The target is proliferating cell nuclear antigen from Megamimivirinae.

Target sequence: MYADNFLELVIAQKYIGIMKDLMSAICYHSSHCKIIFTNDSDNKLSIDLMTLNSNKEILHSIKIQDIEVKYFKCDLSKVQIIVDSTILGNRFRNIRINDPIVMYMSESKDKLYVYNLDDNNNIY

Starting minibinder sequence: MKKLPDIFSLDGLLLKAYLRREGDKFVLILEFKTKDGKYVYLYFEINDDAILTKFKVINEDGEIEEEYDVDENVKIIVNGSKFILRPVSEDDFQ

Predicted structure:
């Protein structure tokens, strides 16, 4: 996993409830979502999400700015990806709000994986 | 200021969400377009323990129409063209 991952980040649990609710709202209306991850300084992350509704007439956007991350790995300080909104929404639906999450993507860039981390940093 | 009712709701389409850290709290701002074609801004202050402490309804002229003191975790639900804000329930922790 880790040697081949294009993007890895770990986000503390205090953000997860709000993020989960926002992701449900934006993914409900769309087939694809453009996500921009920006790491502007040590342990600070900004996330911009944009999607068009199914008839491509209304642009929805979410901007999450300056959240603390426990870990961020990427060769670039700014990463833009396009993901299937149904898959992304389902992965966030399964997340528990009291534990941190790990998000990662392989170099194929076709899926963004989202899982919780337990007290031992095991994926679940 | 008044207490948040058990359920707050708004008929409107969520257009933009903005979440940022401000000092020892987080500010969440949601921009909705109502069926009447007007913009409404929902403003939330959330502390480091993820407790909602302040909730405001702001009209398109920037005036605060409603303001609530809050001290609880809340669930945000957007379903179709409806926004709902309620306290978290046991099912929300699954």
């Amino acid at each position: 996993m880790y040697a081949d991952n294009f993007l890895e980040l770990v986000i503390a649990q205090k953000y997860i409830g709000i993020m989960k609710d926002l992701m449900s709202a934006i993914c409900y209306h769309s087939s694809h979502c453009k996500i921009i991850f920006t790491n502007d300084s040590d342990n600070k992350l900004s996330i911009d999400l944009m999607t068009l509704n199914s008839n491509k007439e209304i642009l929805h956007s979410i901007k999450i700015q300056d959240i603390e991350v426990k870990y961020f790995k990427c060769d670039l300080s700014k990463v833009q990806i396009i993901v299937d909104s149904t898959i992304l929404g389902n992965r966030f639906r399964n997340i528990r709000i009291n534990d941190p999450i790990v998000m990662y993507m392989s170099e194929s860039k076709d899926k963004l994986y989202v899982y919780n981390l337990d007290d031992n940093n095991n994926i679940y | 200021m008044k207490k948040l009712p058990d359920i707050f709701s708004l008929d409107g389409l969520l257009l933009k969400a903005y979440l940022r850290r401000e000092g020892d709290k987080f500010v969440l701002i949601l921009e909705f377009k109502t069926k009447d074609g007007k913009y409404v801004y929902l403003y939330f202050e959330i502390n480091d323990d993820a407790i909602l402490t302040k909730f405001k309804v702001i009209n398109e002229d920037g005036e605060i129409e409603e303001e609530y003191d809050v001290d609880e975790n809340v669930k945000i639900i957007v379903n179709g063209s409806k926004f709902i804000l309620r306290p978290v329930s046991e099912d929300d922790f699954q």

All structures and outcomes here come from computed predictions, not from measurements of binding.

The first candidate carries L15Y. Binder Leu15 pairs its backbone with that of target Ser61. The predicted interaction between the target and this variant suffers. No reliable pose emerges, so the contacts cannot say why, and the starting design remains the parent.

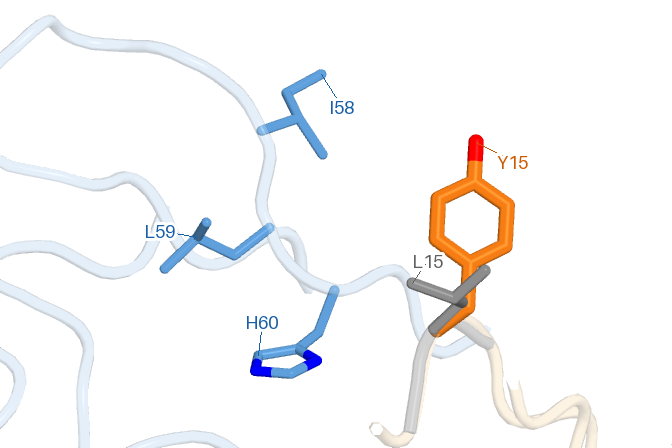
L15Y, with the old side chain gray, the new one orange, and target Ile58, Leu59 and His60 blue. Throughout, dashed lines are the polar contacts of just the one model drawn; some don't hold up in repeat predictions, and the text doesn't count them.

Consider I46F, where the binder's fourth strand rests against target Ile18. Relative to the parent, predicted affinity is greatly raised. Phe46 keeps that contact, and binder Ala50 now meets target Lys14. The larger ring probably covers the hydrophobic Ile18 more fully. This candidate becomes the parent.

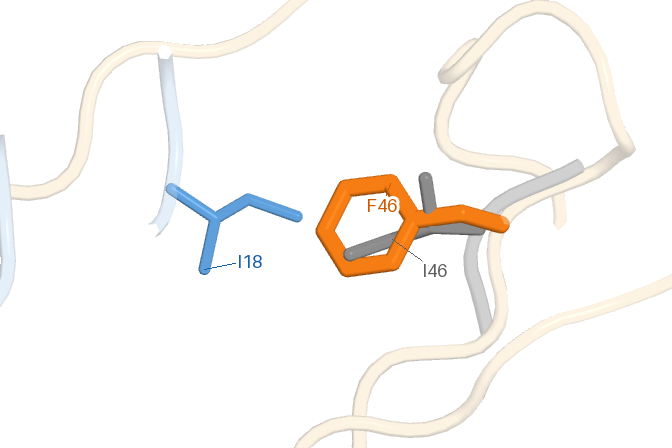
I46F beside target Ile18.

L19I and F26Y come together. Binder Leu19 touches target Ile18 and Ile64 and pairs with the backbone of Lys63 and Gln65, while binder Phe26 lies against target Lys14 and Tyr15. For predicted binding, the pair is harmful. The binder docks differently, with Ile19 on target Ala25 and Tyr26 on target Tyr28. Either the altered branching or the added hydroxyl could spoil the original fit.

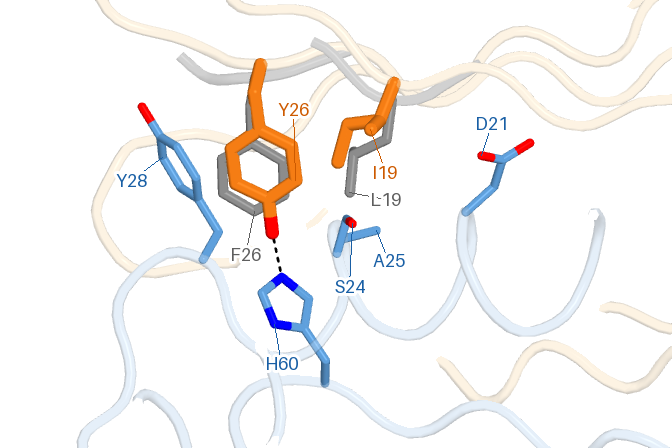
L19I and F26Y near target Ala25 and Tyr28, with the parent overlaid on the new pose.

A17E changes a binder alanine that nestles against target Leu22 and Ile62 and makes backbone hydrogen bonds with Ser61 and Lys63. Once it is introduced, the modelled interaction weakens sharply. In a different pose, Glu17 contacts target Gly17 and Ile18, near the like charge of Asp21. A carboxylate is probably too costly to bury in the alanine's hydrophobic site.

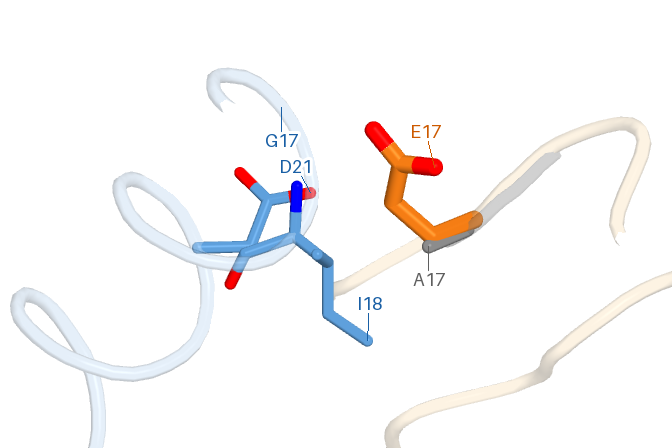
A17E near target Gly17, Ile18 and Asp21, with the parent overlaid on the new pose.

R21I and D48E alter two binder residues near target Lys14: Arg21 shares its charge, while Asp48 forms a salt bridge with it, close to target Glu68. The thing to know about this pair is that it greatly weakens the predicted interaction. No dependable pose remains, so any relief of repulsion is apparently outweighed, though neither mutation can be singled out.

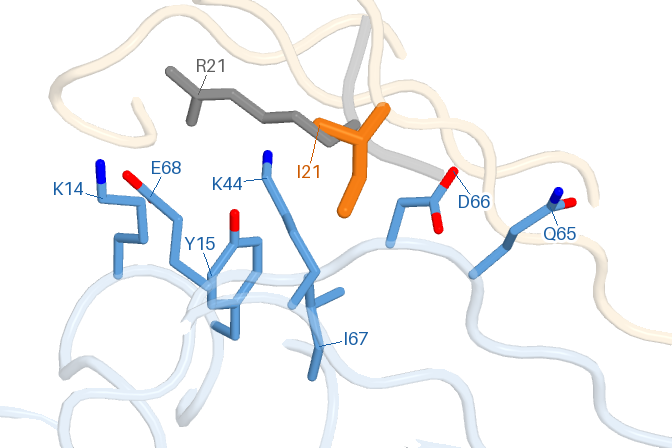
R21I overlaid on the parent's pose, near target Lys14, Asp66 and Glu68.

F26Q replaces the binder ring that lies against target Lys14 and Tyr15. Note the result: predicted binding goes far down. The binder cannot be placed with confidence, which suggests that a flexible, polar amide is a poor substitute for this aromatic packing.

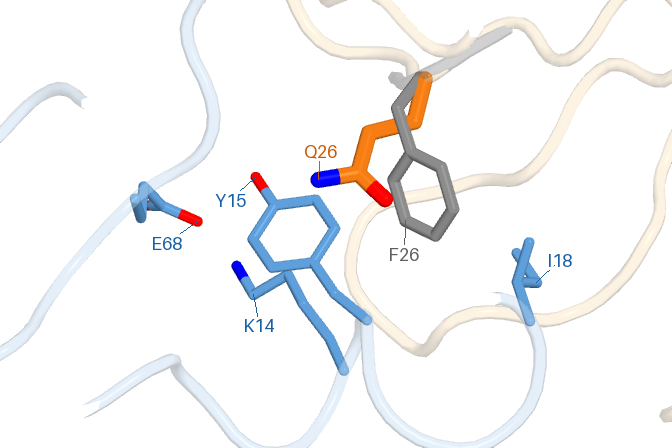
F26Q overlaid on the parent's pose, near target Lys14, Tyr15 and Ile18.

The next candidate combines L19Y, at the binder leucine touching target Ile18 and Ile64, with A50Q, at the alanine touching target Lys14. Its modelled interaction with the target suffers. The binder relocates, setting Tyr19 against target Ala25 and Tyr28, and Gln50 against target His29, Leu59 and His60. One or both larger side chains may not fit the original sites.

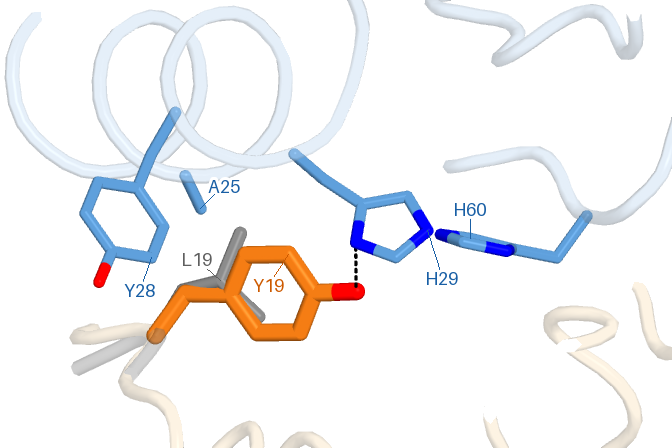
L19Y near target Ala25 and Tyr28, with the parent overlaid on the new pose.

Consider D48E with V78Y. Binder Asp48 bridges to target Lys14, and binder Val78 sits on target Ala25. Expected affinity is lowered substantially, and no trustworthy pose is found. Tyrosine may crowd Ala25, or the longer acid may misplace the salt bridge. Both candidates with D48E fare badly, but neither isolates it.

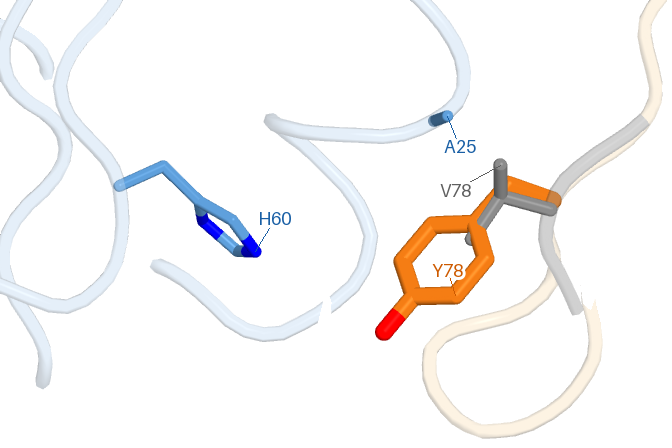
V78Y beside target Ala25 and His60.

A17D and L30V change two binder residues facing target Leu22, which Ala17 presses against and Leu30 only grazes. For computed binding, the combination is harmful. In a new pose, Asp17 hydrogen-bonds to the backbone of target Ile18 and approaches target Asp21, while Val30 brushes Ile18. The resemblance to A17E suggests that an acid at position 17 displaces the binder.

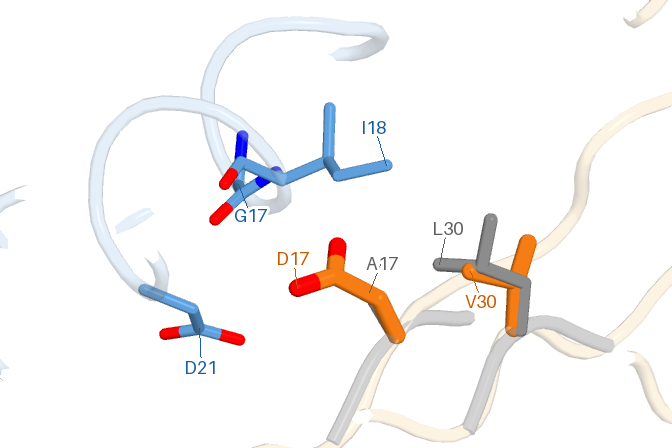
A17D and L30V near target Gly17, Ile18 and Asp21, with the parent overlaid on the new pose.

L30F changes that same lightly touching leucine, and V88R changes a binder loop residue with no lasting target contact. Once both are introduced, the predicted interaction strengthens greatly. Phe30 settles against target Leu22. Arg88 forms a salt bridge with target Asp21, hydrogen-bonds to the backbone of Gly17, and lies along Gly17 and Ile97. Backbone pairing also adjusts, joining binder Leu14 and Leu15 to target Leu59 and His60. Arginine's reach and charge seem well suited here, although this comparison cannot divide the credit. Both mutations pass into the new parent.

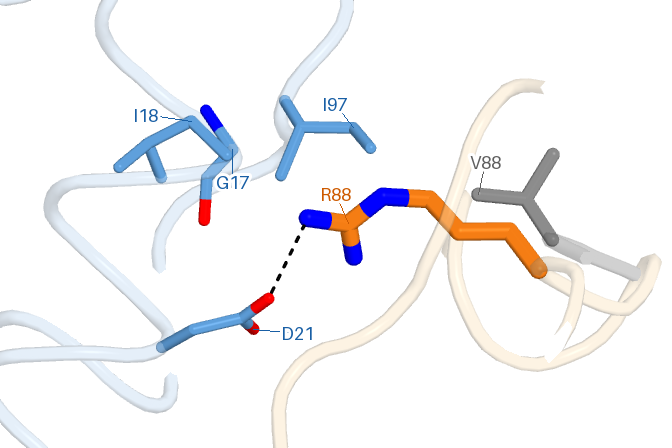
V88R among target Gly17, Ile18, Asp21 and Ile97.

L14V and L28F affect binder Leu14, which contacts target Leu59, and binder Leu28, which skims target Ile18 and Leu22. The thing to know is that they leave the predicted interaction about the same. Val14 keeps its packing and backbone bond, and Phe28 leans on Ile18. Both sites seem to tolerate some hydrophobic variation, but the parent is retained.

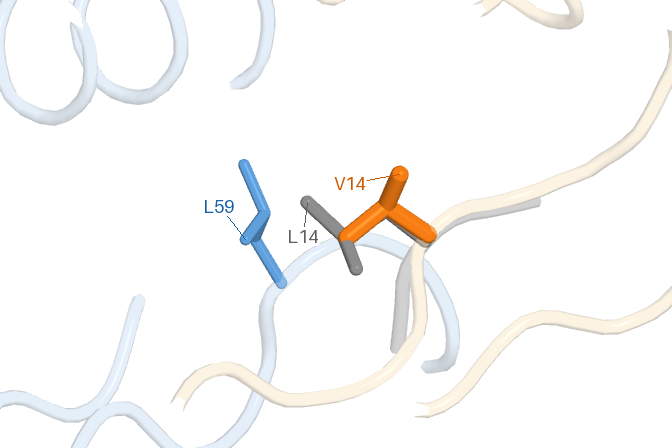
L14V beside target Leu59.

I76N and V78M lie in the binder's seventh strand, where Ile76 contacts target Asp21 and Val78 meets target Ala25. Note that modelled binding goes steeply down. The pose shifts, neither new residue holds a steady contact, and binder Lys75 loses its salt bridge to Asp21. The original branched side chains probably help seat this strand.

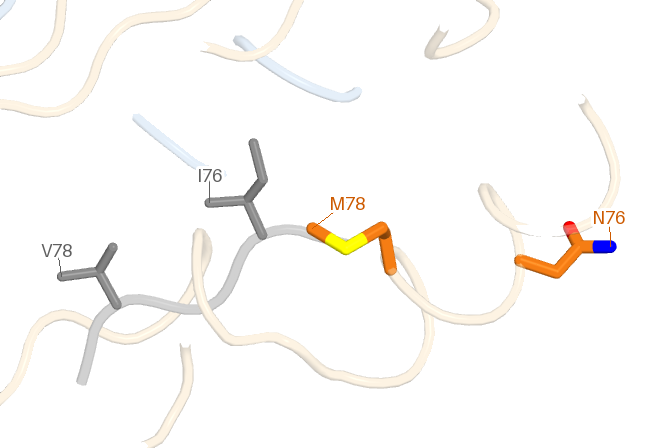
I76N and V78M, with the parent overlaid on the new pose and no target residue close enough to draw.

R88F exchanges the binder arginine that engages target Gly17, Asp21 and Ile97. The predicted interaction suffers severely, leaving no reliable pose. Phenylalanine offers bulk but neither charge nor side-chain hydrogen bonds, so this single mutation supports the idea that arginine's polar contacts matter.

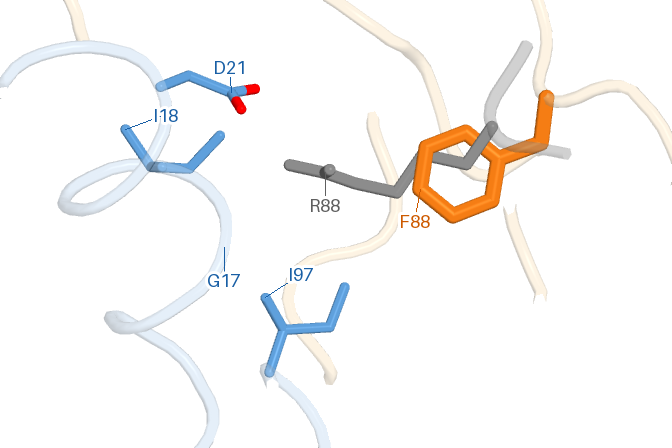
R88F overlaid on the parent's pose, near target Gly17, Asp21 and Ile97.

Consider Q94N, at the binder's C-terminus, which scarcely reaches target Lys20 and Arg96. Predicted affinity is neither appreciably raised nor lowered. Asn94 makes similarly glancing contacts, so this position probably contributes little. The parent stays.

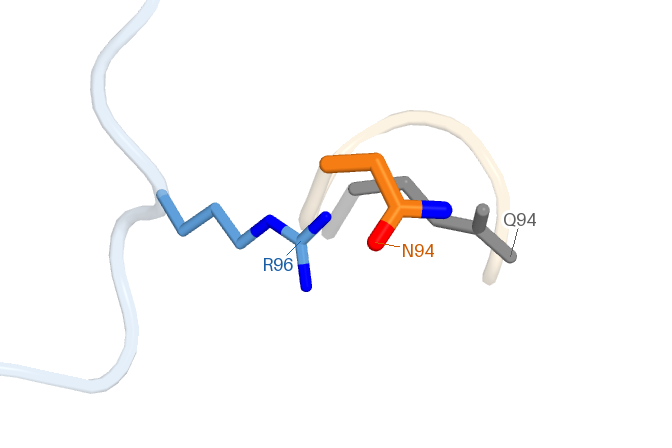
Q94N beside target Arg96.

R21L comes with L28F. Binder Arg21 sits near target Lys14, and binder Leu28 lightly touches target Ile18 and Leu22. For predicted binding, this pair is very harmful. Phe28 packs against both of those hydrophobic residues, but Leu21 makes only faint contacts, and binder Arg20 and Phe26 lose their hold on target Gln65 and Lys14, respectively. Since L28F is tolerated alongside L14V, losing Arg21 is the likelier cause.

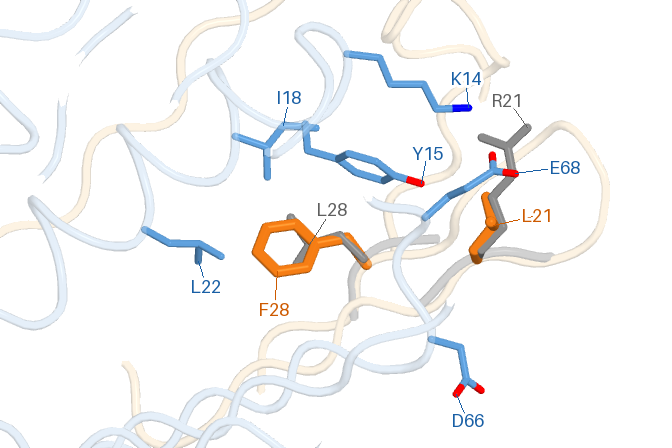
R21L and L28F near target Lys14, Ile18, Leu22 and Asp66.

A17Y and Y18Q sit side by side. Binder Ala17 pairs with the backbone of target Ser61 and Lys63, and binder Tyr18 covers target Lys63 and Gln65. Once they are introduced, the computed interaction weakens markedly. Tyr17 reaches target Leu22, Ile26 and Ile62, while Gln18 still hydrogen-bonds to Gln65 but no longer packs against it. Backbone pairing with target Leu59 and His60 is lost. Extra bulk at 17 may disturb the strand, though the missing ring at 18 could also matter.

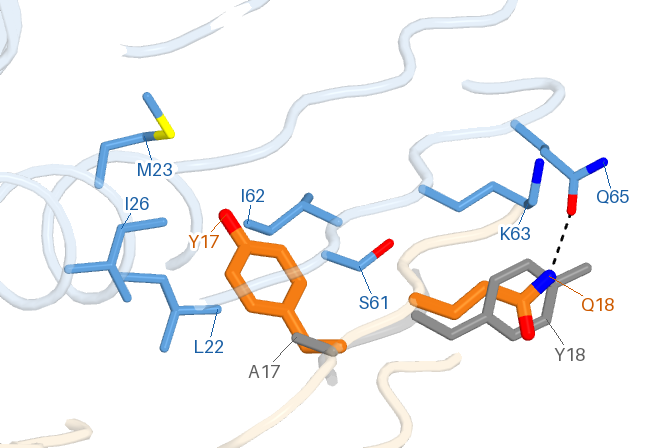
A17Y and Y18Q near target Leu22, Ile26, Ile62, Lys63 and Gln65.

L28G removes the binder side chain that skims target Ile18 and Leu22. The thing to know about L28G is that it weakens the predicted interaction. Gly28 has no stable contact, and binder Phe26 slips off target Lys14. Leucine probably supports the neighbouring packing, and glycine may also loosen the strand.

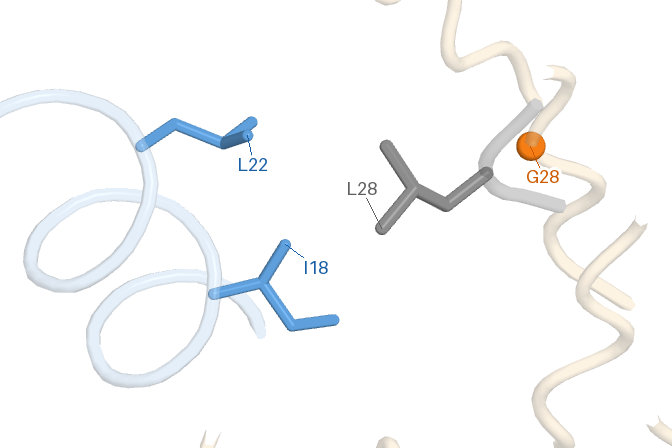
L28G beside target Ile18 and Leu22.

F30L restores leucine where binder Phe30 rests on target Leu22, and F55L changes a binder residue with no steady target contact. Note the outcome: predicted binding goes up. Leu30 only grazes Leu22, but binder Ala17 regains its packing there. Binder Arg21 trades its proximity to target Lys14 for a salt bridge with target Asp66 and a hydrogen bond to that residue's backbone. Smaller side chains may let the sheet settle better, though neither mutation is tested alone. This candidate becomes the parent.

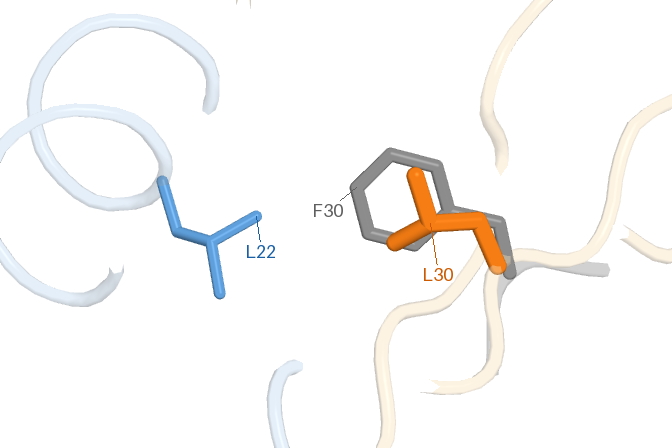
F30L beside target Leu22.

L19M and F93L alter binder Leu19, against target Ile64, and binder Phe93, against target Ile97 and Asn98. The modelled interaction is essentially unaffected. Met19 preserves the backbone pairing and also reaches target Tyr15, while Leu93 still covers Ile97. These hydrophobic replacements seem to do equivalent work, and neither is carried forward.

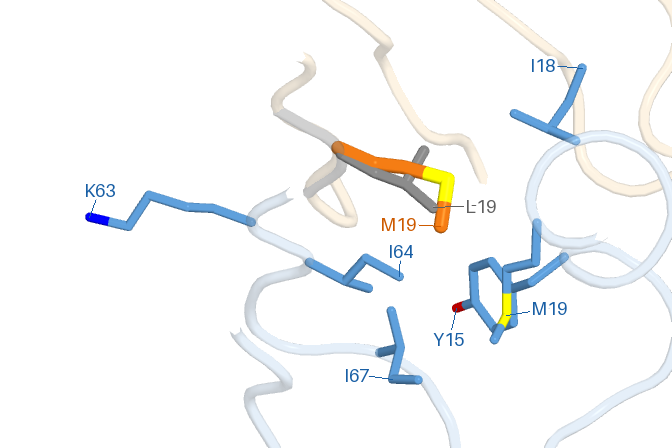
L19M among target Tyr15, Ile18, Lys63 and Ile64.

The best design overall is the candidate produced by F30L and F55L. It differs from the start by I46F, F55L and V88R, and is predicted to bind far better, with a confidently modelled interface.

Final sequence: MKKLPDIFSLDGLLLKAYLRREGDKFVLILEFKTKDGKYVYLYFEFNDDAILTKLKVINEDGEIEEEYDVDENVKIIVNGSKFILRPRSEDDFQ

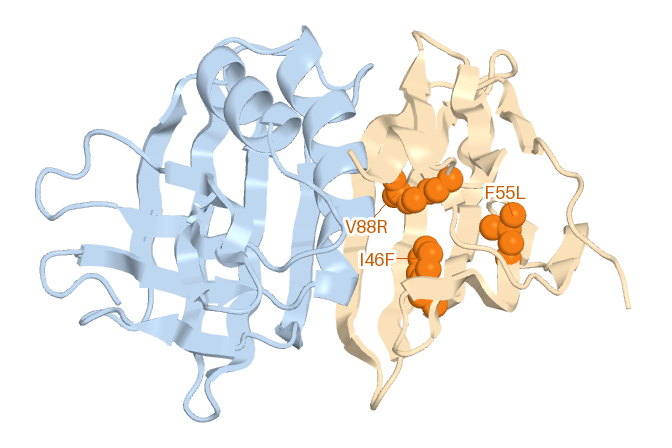
The final complex, with the target pale blue, the binder pale orange, and side chains that differ from the start as orange spheres.

The predictions favor a binder whose second strand, residues 14 to 21, pairs its backbone along target Leu59 to Gln65. On that strand they favor a small Ala17 facing target Leu22, Tyr18 over target Lys63 and Gln65, leucine or methionine at 19 against target Ile64, and Arg21 within reach of target Asp66.

Against the target helix, they favor binder Phe26 on Lys14 and Tyr15, with binder Phe46 and a hydrophobic residue at 28 over Ile18. Complementary charges border this patch: binder Asp48 meets target Lys14, and binder Lys75 and Arg88 meet target Asp21. Binder Ile76 and Val78 are best retained, on the evidence of paired mutations, while positions 14, 93 and 94 appear to accept conservative changes.

The predictions disfavor an acid at binder position 17, tyrosine at 15, glutamine at 26, glycine at 28 and phenylalanine in place of Arg88. Less certainly, because the mutations come in pairs, they also disfavor bulky rings at 17 or 19 and hydrophobic replacements for Arg21.